# Side-chain swaps in a nanobody against a DUF3572 protein

The starting design is a 121-residue nanobody that rests all three of its binding loops, and part of its framework, against a DUF3572 domain-containing protein from Pseudomonadota. Every structure and binding change described here is a computed prediction, with nothing measured in the lab.

Target sequence: MKSEQAETIALQALSFLVRDDKLLSHFLMTTGLTPQELKKRIREPDLLGGVLDAILSNDTILLDFCNATSLSPETIVMARRALPGGFTIE

Starting design: QVQLVESGGGVVQPGRSLRLSCAASGFFLRYKVMGWYRQAPGKQRELVASIEAYGGETNYADSVKGRFTISRDNSKNTMYLQMNSLKPEDTAVYYCAKRVGNFFGRALLYWGQGTQVTVSS

Co-folded model of the target and the binder:
Amino acid sequence: MKSEQAETIALQALSFLVRDDKLLSHFLMTTGLTPQELKKRIREPDLLGGVLDAILSNDTILLDFCNATSLSPETIVMARRALPGGFTIE
Amino acid sequence: QVQLVESGGGVVQPGRSLRLSCAASGFFLRYKVMGWYRQAPGKQRELVASIEAYGGETNYADSVKGRFTISRDNSKNTMYLQMNSLKPEDTAVYYCAKRVGNFFGRALLYWGQGTQVTVSS
């Protein structure tokens, strides 16, 4: 998967995440971002990778996003791989 | 509720084998990058083996290559570490780990409780 496609998927994930107050609040708390910082940094590949990690962190969220977008869970995993830090476990 | 429970540790003689299990609940292993870590007395926790989401591509520390095999059974939601030709140097607490995410260069992991492996004559 090319990084441009992965960024597009991550922006879809961001749109999905910000529509749910609980998901957005959890993301901001986990990352330490303020809402203002999120708005300024939405094009950063590191942030977009983090958005996909938030989607992938809970299987209910992941499957709801996939249903809403007609994307497969595998496609989301591949998009995460294409962005910075995608396979770092250390 | 996310939970990782390691089992299969014990005391064995050098040259013997053990199989560690990591039973996961609250999430599907298939979608996650998973790993085994170990911490020997007086040492820092180190990555032993990891397995990718879906594709199952694996990675190993040099010290265990050829002796240890990481695998998962998605139908049982369980990850395994087959440890062959065990050496005293393999003595450690072994931890199952789930990748939570990498946020701005900070890798975050969820840890199991650990299982003791002791290799001694």

Numbering runs sequentially along each chain, without an antibody scheme. CDR1 lies against target Asp59 and Leu62, while CDR2 meets the helix carrying Val77 and Arg81. CDR3 sets two phenylalanines near target Thr31 and an arginine against Asp53. Several binder residues gather around Ile89, in the target's C-terminal tail.

Each design makes one swap in the template, meaning the best design so far.

## F103Y

Binder Phe103, in CDR3, rests against target Thr30, Thr31, Gly50 and Asp53. Is the nanobody predicted to be a worse binder after F103Y than the template is?

Result: No, it is predicted to bind about the same, and the template keeps Phe103. Tyrosine touches the same residues, suggesting that the site accepts the hydroxyl but gains nothing from it.

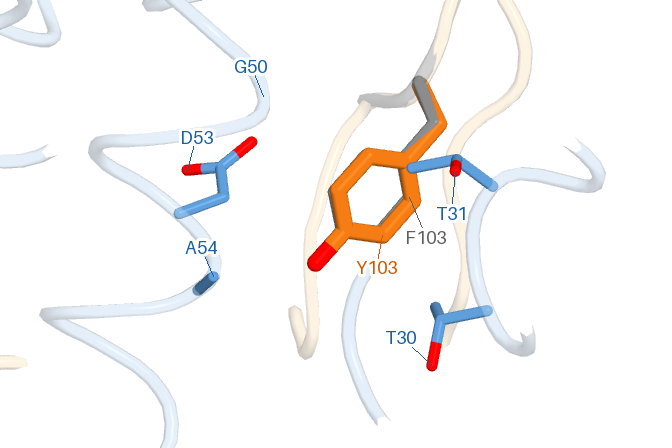
F103Y, with the old side chain in gray, the new one in orange, and target Thr30, Thr31, Gly50, Asp53 and Ala54 in blue. Only one of the repeated predictions is pictured each time, with dashes for its possible hydrogen bonds; the text goes by what most predictions agree on, which may be fewer bonds.

## V33A

Binder Val33, in CDR1, touches target Ile89. What does V33A do to the predicted strength of the complex?

Result: It weakens it, so valine stays. The design cannot be placed reliably on the target, but alanine is probably too short to cover the nonpolar Ile89.

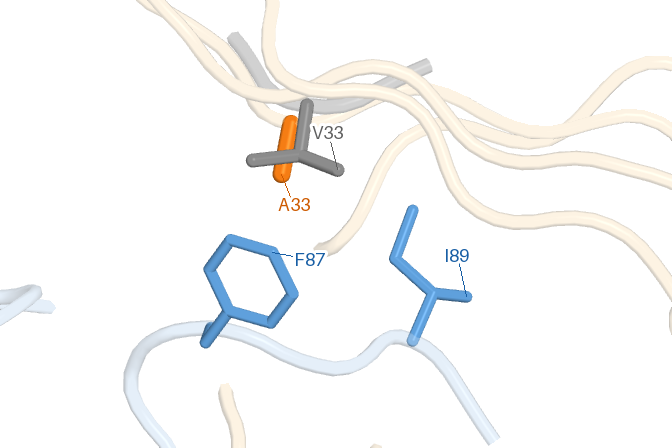
V33A beside target Phe87 and Ile89.

## F103S

Serine replaces the CDR3 ring that lies on target Thr30, Thr31, Gly50 and Asp53. Going by predicted binding, is F103S one to keep or toss?

Result: Toss; predicted binding worsens. No dependable structure emerges. Since tyrosine is tolerated here, the likely problem is the missing ring.

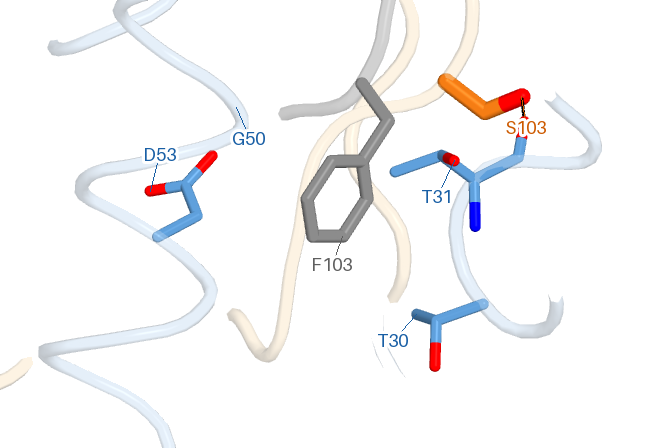
F103S beside target Thr30, Thr31, Gly50 and Asp53.

## F28K

Binder Phe28, in CDR1, leans on target Asp59 and hydrogen-bonds to it through its own backbone. True or false: F28K would cost the binder some of its predicted binding.

Result: True, some predicted binding is lost, and Phe28 stays. Lysine might seem a natural partner for aspartate, but the modelled arrangement is too uncertain to show why it fares worse.

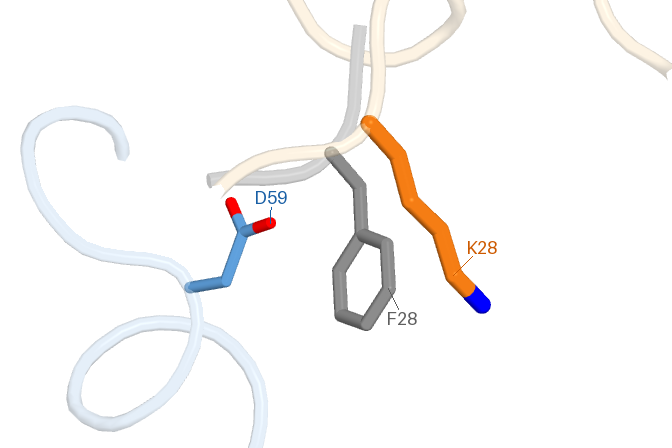
F28K beside target Asp59.

## Y31V

Binder Tyr31, in CDR1, spans target Asp59, Leu62 and Pro73. For Y31V, what is the direction of any change in predicted binding?

Result: Downward: predicted binding deteriorates, so Tyr31 remains. The new contacts are uncertain, though valine presumably cannot reach across the same surface.

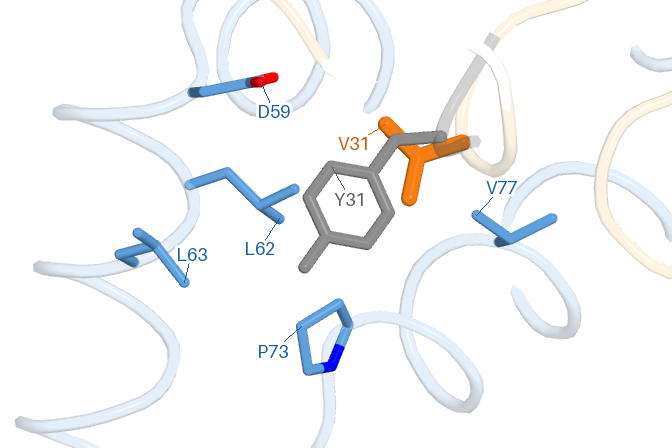
Y31V beside target Asp59, Leu62, Leu63, Pro73 and Val77.

## F104I

Binder Phe104, in CDR3, nestles among target Thr31, Leu33, Arg41, Asp46 and Leu47. Is the F104I design expected to bind worse than the template?

Result: Yes, it is expected to bind worse, and Phe104 stays. There is no trustworthy structure to inspect. Isoleucine is also hydrophobic, so the ring's size or flatness probably matters.

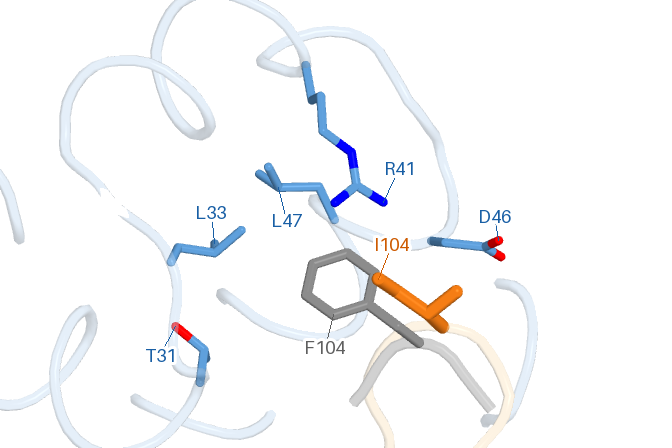
F104I among target Thr31, Leu33, Arg41, Asp46 and Leu47.

## Y54G

Binder Tyr54, in CDR2, lies along target Pro73, Glu74 and Val77. What does Y54G do to the computed strength of the complex?

Result: Nothing notable, and the template is unchanged. Glycine only grazes Val77, but binder Arg30 gains a salt bridge to target Glu74, and binder Tyr31 reaches Val77. Binder Tyr37 and Asn102 lose contacts with the target's tail. Either the ring adds little or these shifts offset its removal.

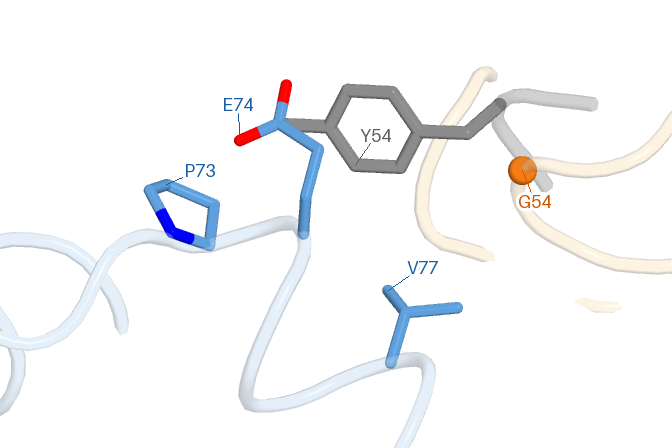
Y54G beside target Pro73, Glu74 and Val77.

## Y54L

Leucine now replaces the same CDR2 tyrosine, which touches target Pro73, Glu74 and Val77. Y54L: keep or toss, on predicted binding?

Result: Keep; predicted binding improves, and Leu54 enters the template. It sits against target Glu74 and Val77. Binder Arg30 and Tyr31 gain the same contacts as with glycine, so leucine's own nonpolar fit to the helix may make the difference.

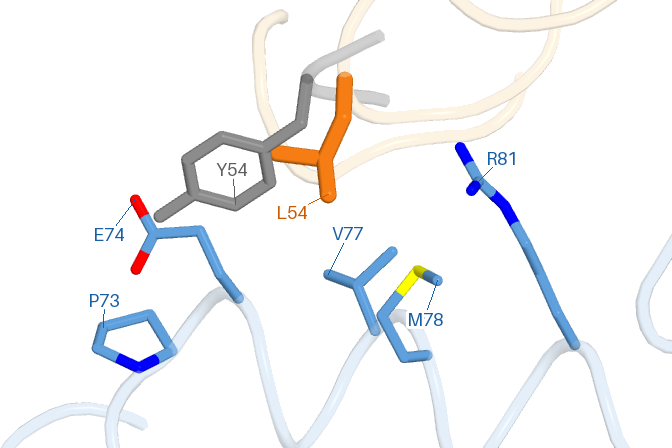
Y54L beside target Pro73, Glu74, Val77, Met78 and Arg81.

## E52S

Binder Glu52, in CDR2, forms a salt bridge with target Arg81 and touches Phe87. True or false: E52S would reduce predicted binding.

Result: False; the design gains predicted binding and becomes the template. Serine only brushes Arg81 and Phe87. CDR1 also shifts: binder Gly26 bonds to the backbone of target Asp59, and binder Phe28 meets target Leu62 and Leu63. Meanwhile, binder Phe28, Arg30 and Lys32 lose polar contacts. Perhaps confining a charged glutamate beside Phe87 costs more than its salt bridge repays.

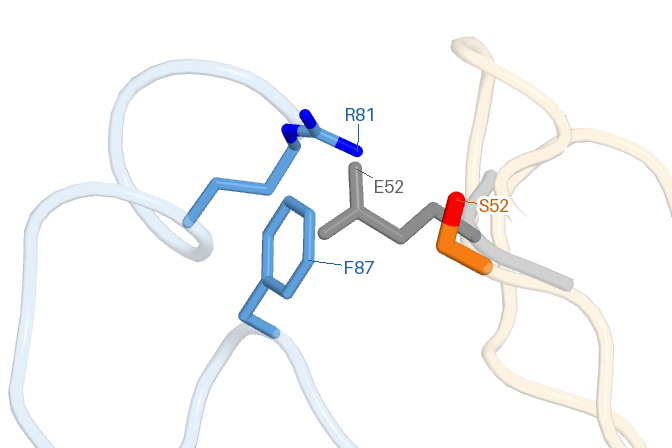
E52S beside target Arg81 and Phe87.

## R99Y

Binder Arg99, in CDR3, forms a salt bridge with target Asp53, close to the like-charged Arg80. In the target's tail, it hydrogen-bonds to the backbone of Gly85 and Thr88 and touches Gly86 and Ile89. Which way, if any, does R99Y move predicted binding?

Result: Sharply downward: predicted binding is far worse, and Arg99 stays. Tyrosine retains the Gly85 bond and Ile89 contact but loses the salt bridge and Thr88 bond. It apparently cannot tie helix and tail together as arginine's charged, branching tip does.

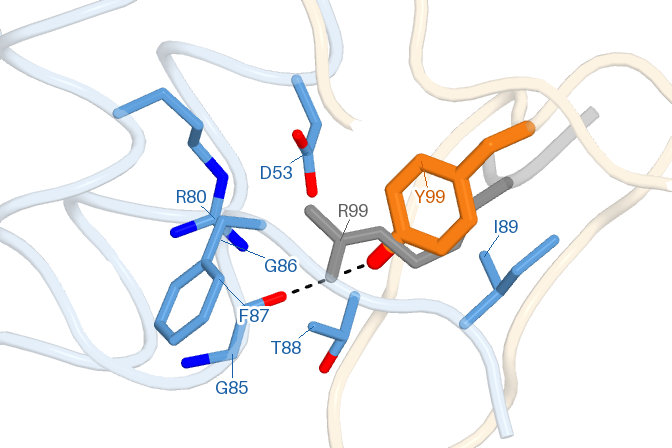
R99Y among target Asp53, Arg80 and Gly85 through Ile89.

## L54V

Binder Leu54, in CDR2, covers target Glu74 and Val77. Does L54V make a worse binder than the template in the predictions?

Result: Yes, it is predicted to bind worse, so leucine remains. Valine touches Val77 but no longer Glu74, and CDR1 contacts shift. With tyrosine and glycine also trailing leucine, the site seems to prefer a particular reach and shape.

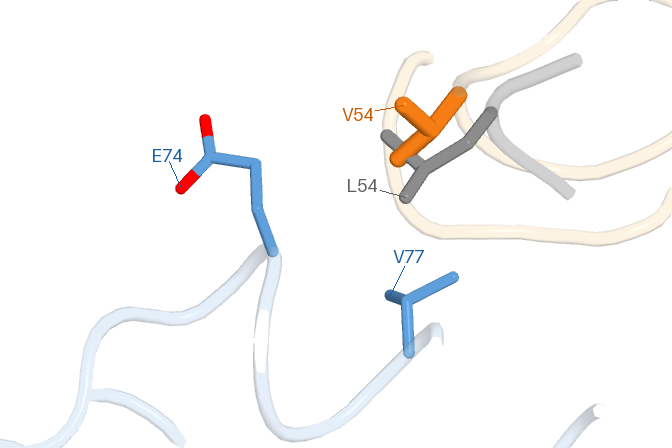
L54V beside target Glu74 and Val77.

## F28H

In this template, the CDR1 residue Phe28 lies against target Asp59, Leu62 and Leu63. What does F28H do to the modelled strength of the complex?

Result: It weakens it, and Phe28 is retained. Histidine hydrogen-bonds to Asp59 but leaves both leucines, while binder Lys98 loses its bond to the backbone of target Ser57. Together with F28K, this suggests a preference for a nonpolar side chain despite the nearby acid.

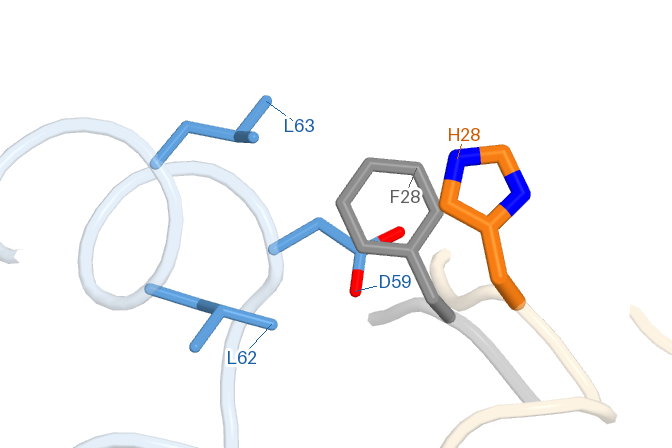
F28H beside target Asp59, Leu62 and Leu63.

## G101R

Binder Gly101, in CDR3, makes only glancing contact with target Asp53. For predicted binding, is G101R a keep or a toss?

Result: Toss; predicted binding worsens greatly. Arginine presses against Asp53 without forming a salt bridge, and CDR1 contacts rearrange. The contacts do not explain so large a drop, but the loop may need glycine's small size or flexibility.

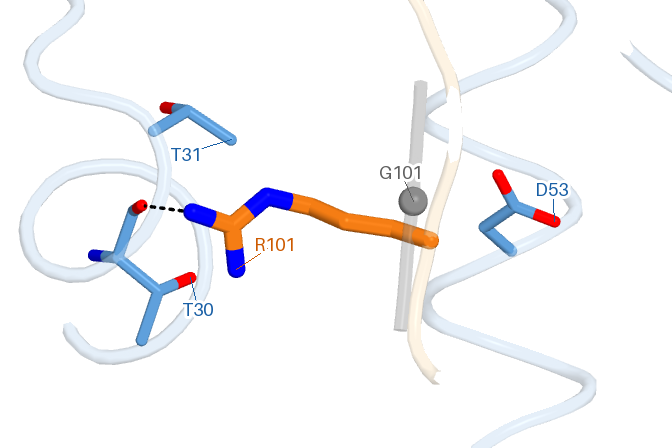
G101R beside target Thr30, Thr31 and Asp53.

## A107I

Binder Ala107, in CDR3, touches target Glu90. True or false: A107I would sacrifice some predicted binding.

Result: False; predicted binding rises, and Ile107 joins Leu54 and Ser52 in the template. Isoleucine lies against target Thr88 and Ile89, plausibly extending the nonpolar cover over the tail. Binder Phe28, Arg30 and Lys32 regain their polar contacts as Phe28 leaves target Leu62 and Leu63. G101R produces that shift too, so it is unlikely to explain the gain alone.

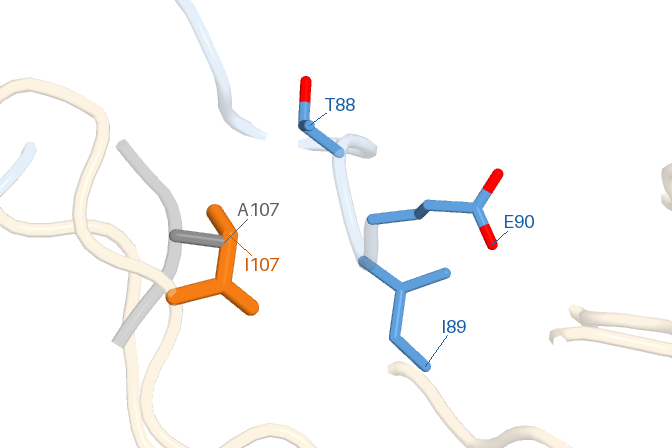
A107I beside target Thr88, Ile89 and Glu90.

## R99Y alongside Ile107

In the updated CDR3, Arg99 still pairs with target Asp53, bonds to the backbone of Gly85 and Thr88, and touches Ile89. What is the direction of any change in predicted binding with R99Y now?

Result: Downward: predicted binding deteriorates, and Arg99 stays. This time tyrosine hydrogen-bonds to Asp53 as well as Gly85, which may explain the smaller drop. The salt bridge and Thr88 bond are still missing.

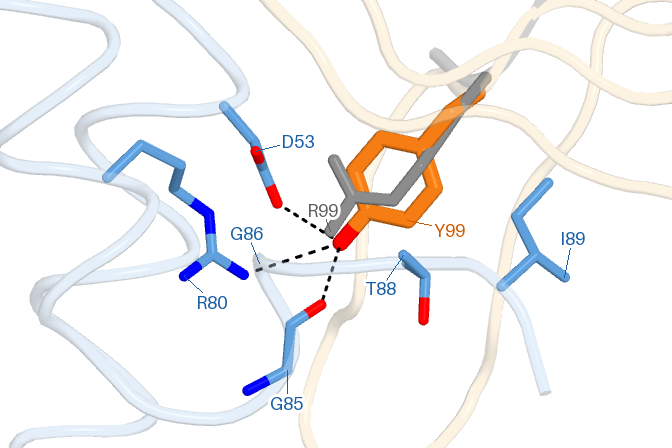
R99Y among target Asp53, Arg80, Gly85, Gly86, Thr88 and Ile89.

## I107D

Binder Ile107, in CDR3, rests on target Thr88 and Ile89. Is the nanobody predicted to be a worse binder after I107D?

Result: Yes, it is predicted to bind worse, so isoleucine remains. Aspartate scarcely reaches target Ile89 and Glu90. Binder Val33 and Ser50 gain tail contacts, but Tyr37 loses its bond to target Ile89, and binder Arg99 loses its links to target Asp53 and Thr88. A negative charge probably suits neither the nonpolar Ile89 nor the acidic Glu90.

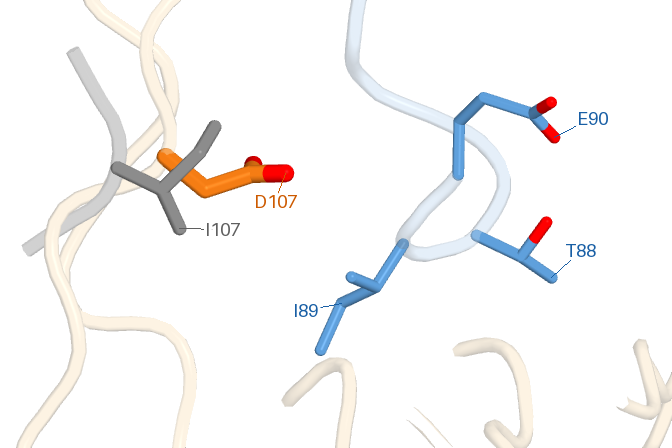
I107D beside target Thr88, Ile89 and Glu90.

## K32Y

Binder Lys32, in CDR1, forms a salt bridge with target Asp59 and hydrogen-bonds to the backbone of Leu56. What does K32Y do to the predicted strength of the complex?

Result: It weakens it, and Lys32 stays. Tyrosine hydrogen-bonds to both partners and leans on Leu56, but these neutral contacts apparently cannot replace the charge pair.

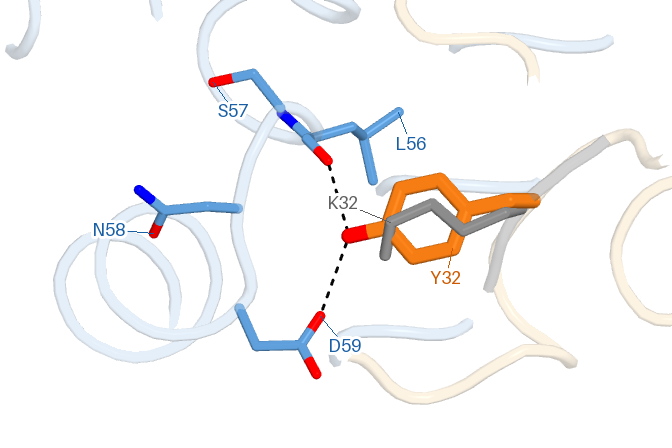
K32Y beside target Leu56, Ser57, Asn58 and Asp59.

## Y31I

Binder Tyr31, in CDR1, now spans target Leu62, Pro73, Glu74 and Val77. Y31I: keep or toss, as far as predicted binding goes?

Result: Toss; predicted binding worsens. Isoleucine holds only the Val77 contact, and binder Phe28 no longer packs against target Asp59. As with valine, a shorter branched side chain seems unable to cover this broad patch.

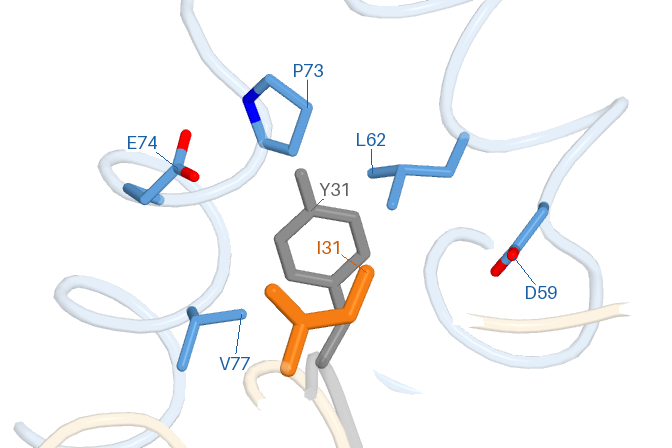
Y31I beside target Asp59, Leu62, Pro73, Glu74 and Val77.

## E52S, Y54L and A107I together

The best design carries these three swaps. It is predicted to bind far better than the starting design, and its interface is modelled with confidence.

Final design: QVQLVESGGGVVQPGRSLRLSCAASGFFLRYKVMGWYRQAPGKQRELVASISALGGETNYADSVKGRFTISRDNSKNTMYLQMNSLKPEDTAVYYCAKRVGNFFGRILLYWGQGTQVTVSS

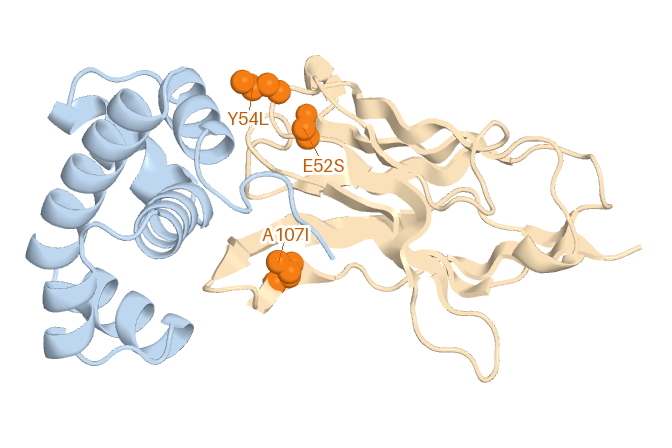
The whole final complex, with the target pale blue, the binder pale orange, and the side chains changed by E52S, Y54L and A107I as orange spheres.

## What this target wants from a binder

The predictions favor aromatic rings against the target's helices: phenylalanine or tyrosine at binder position 103, phenylalanine at 104 and 28, and tyrosine at 31. They also favor positive charges in specific places, with binder Arg99 facing target Asp53 and binder Lys32 facing target Asp59.

Around target Ile89, they favor nonpolar side chains larger than alanine, namely binder Val33 and Ile107. In CDR2, the preferred residues among those tried are leucine at 54, against target Val77, and a small, neutral serine at 52.

The predictions argue against replacing the rings at binder positions 31, 103 and 104 with smaller side chains, or putting lysine or histidine at 28. They also disfavor tyrosine at 32 or 99, an acid at 107, and a bulky arginine in place of Gly101. An opposite charge nearby is not enough to justify a charged side chain, as positions 28, 52 and 101 all suggest.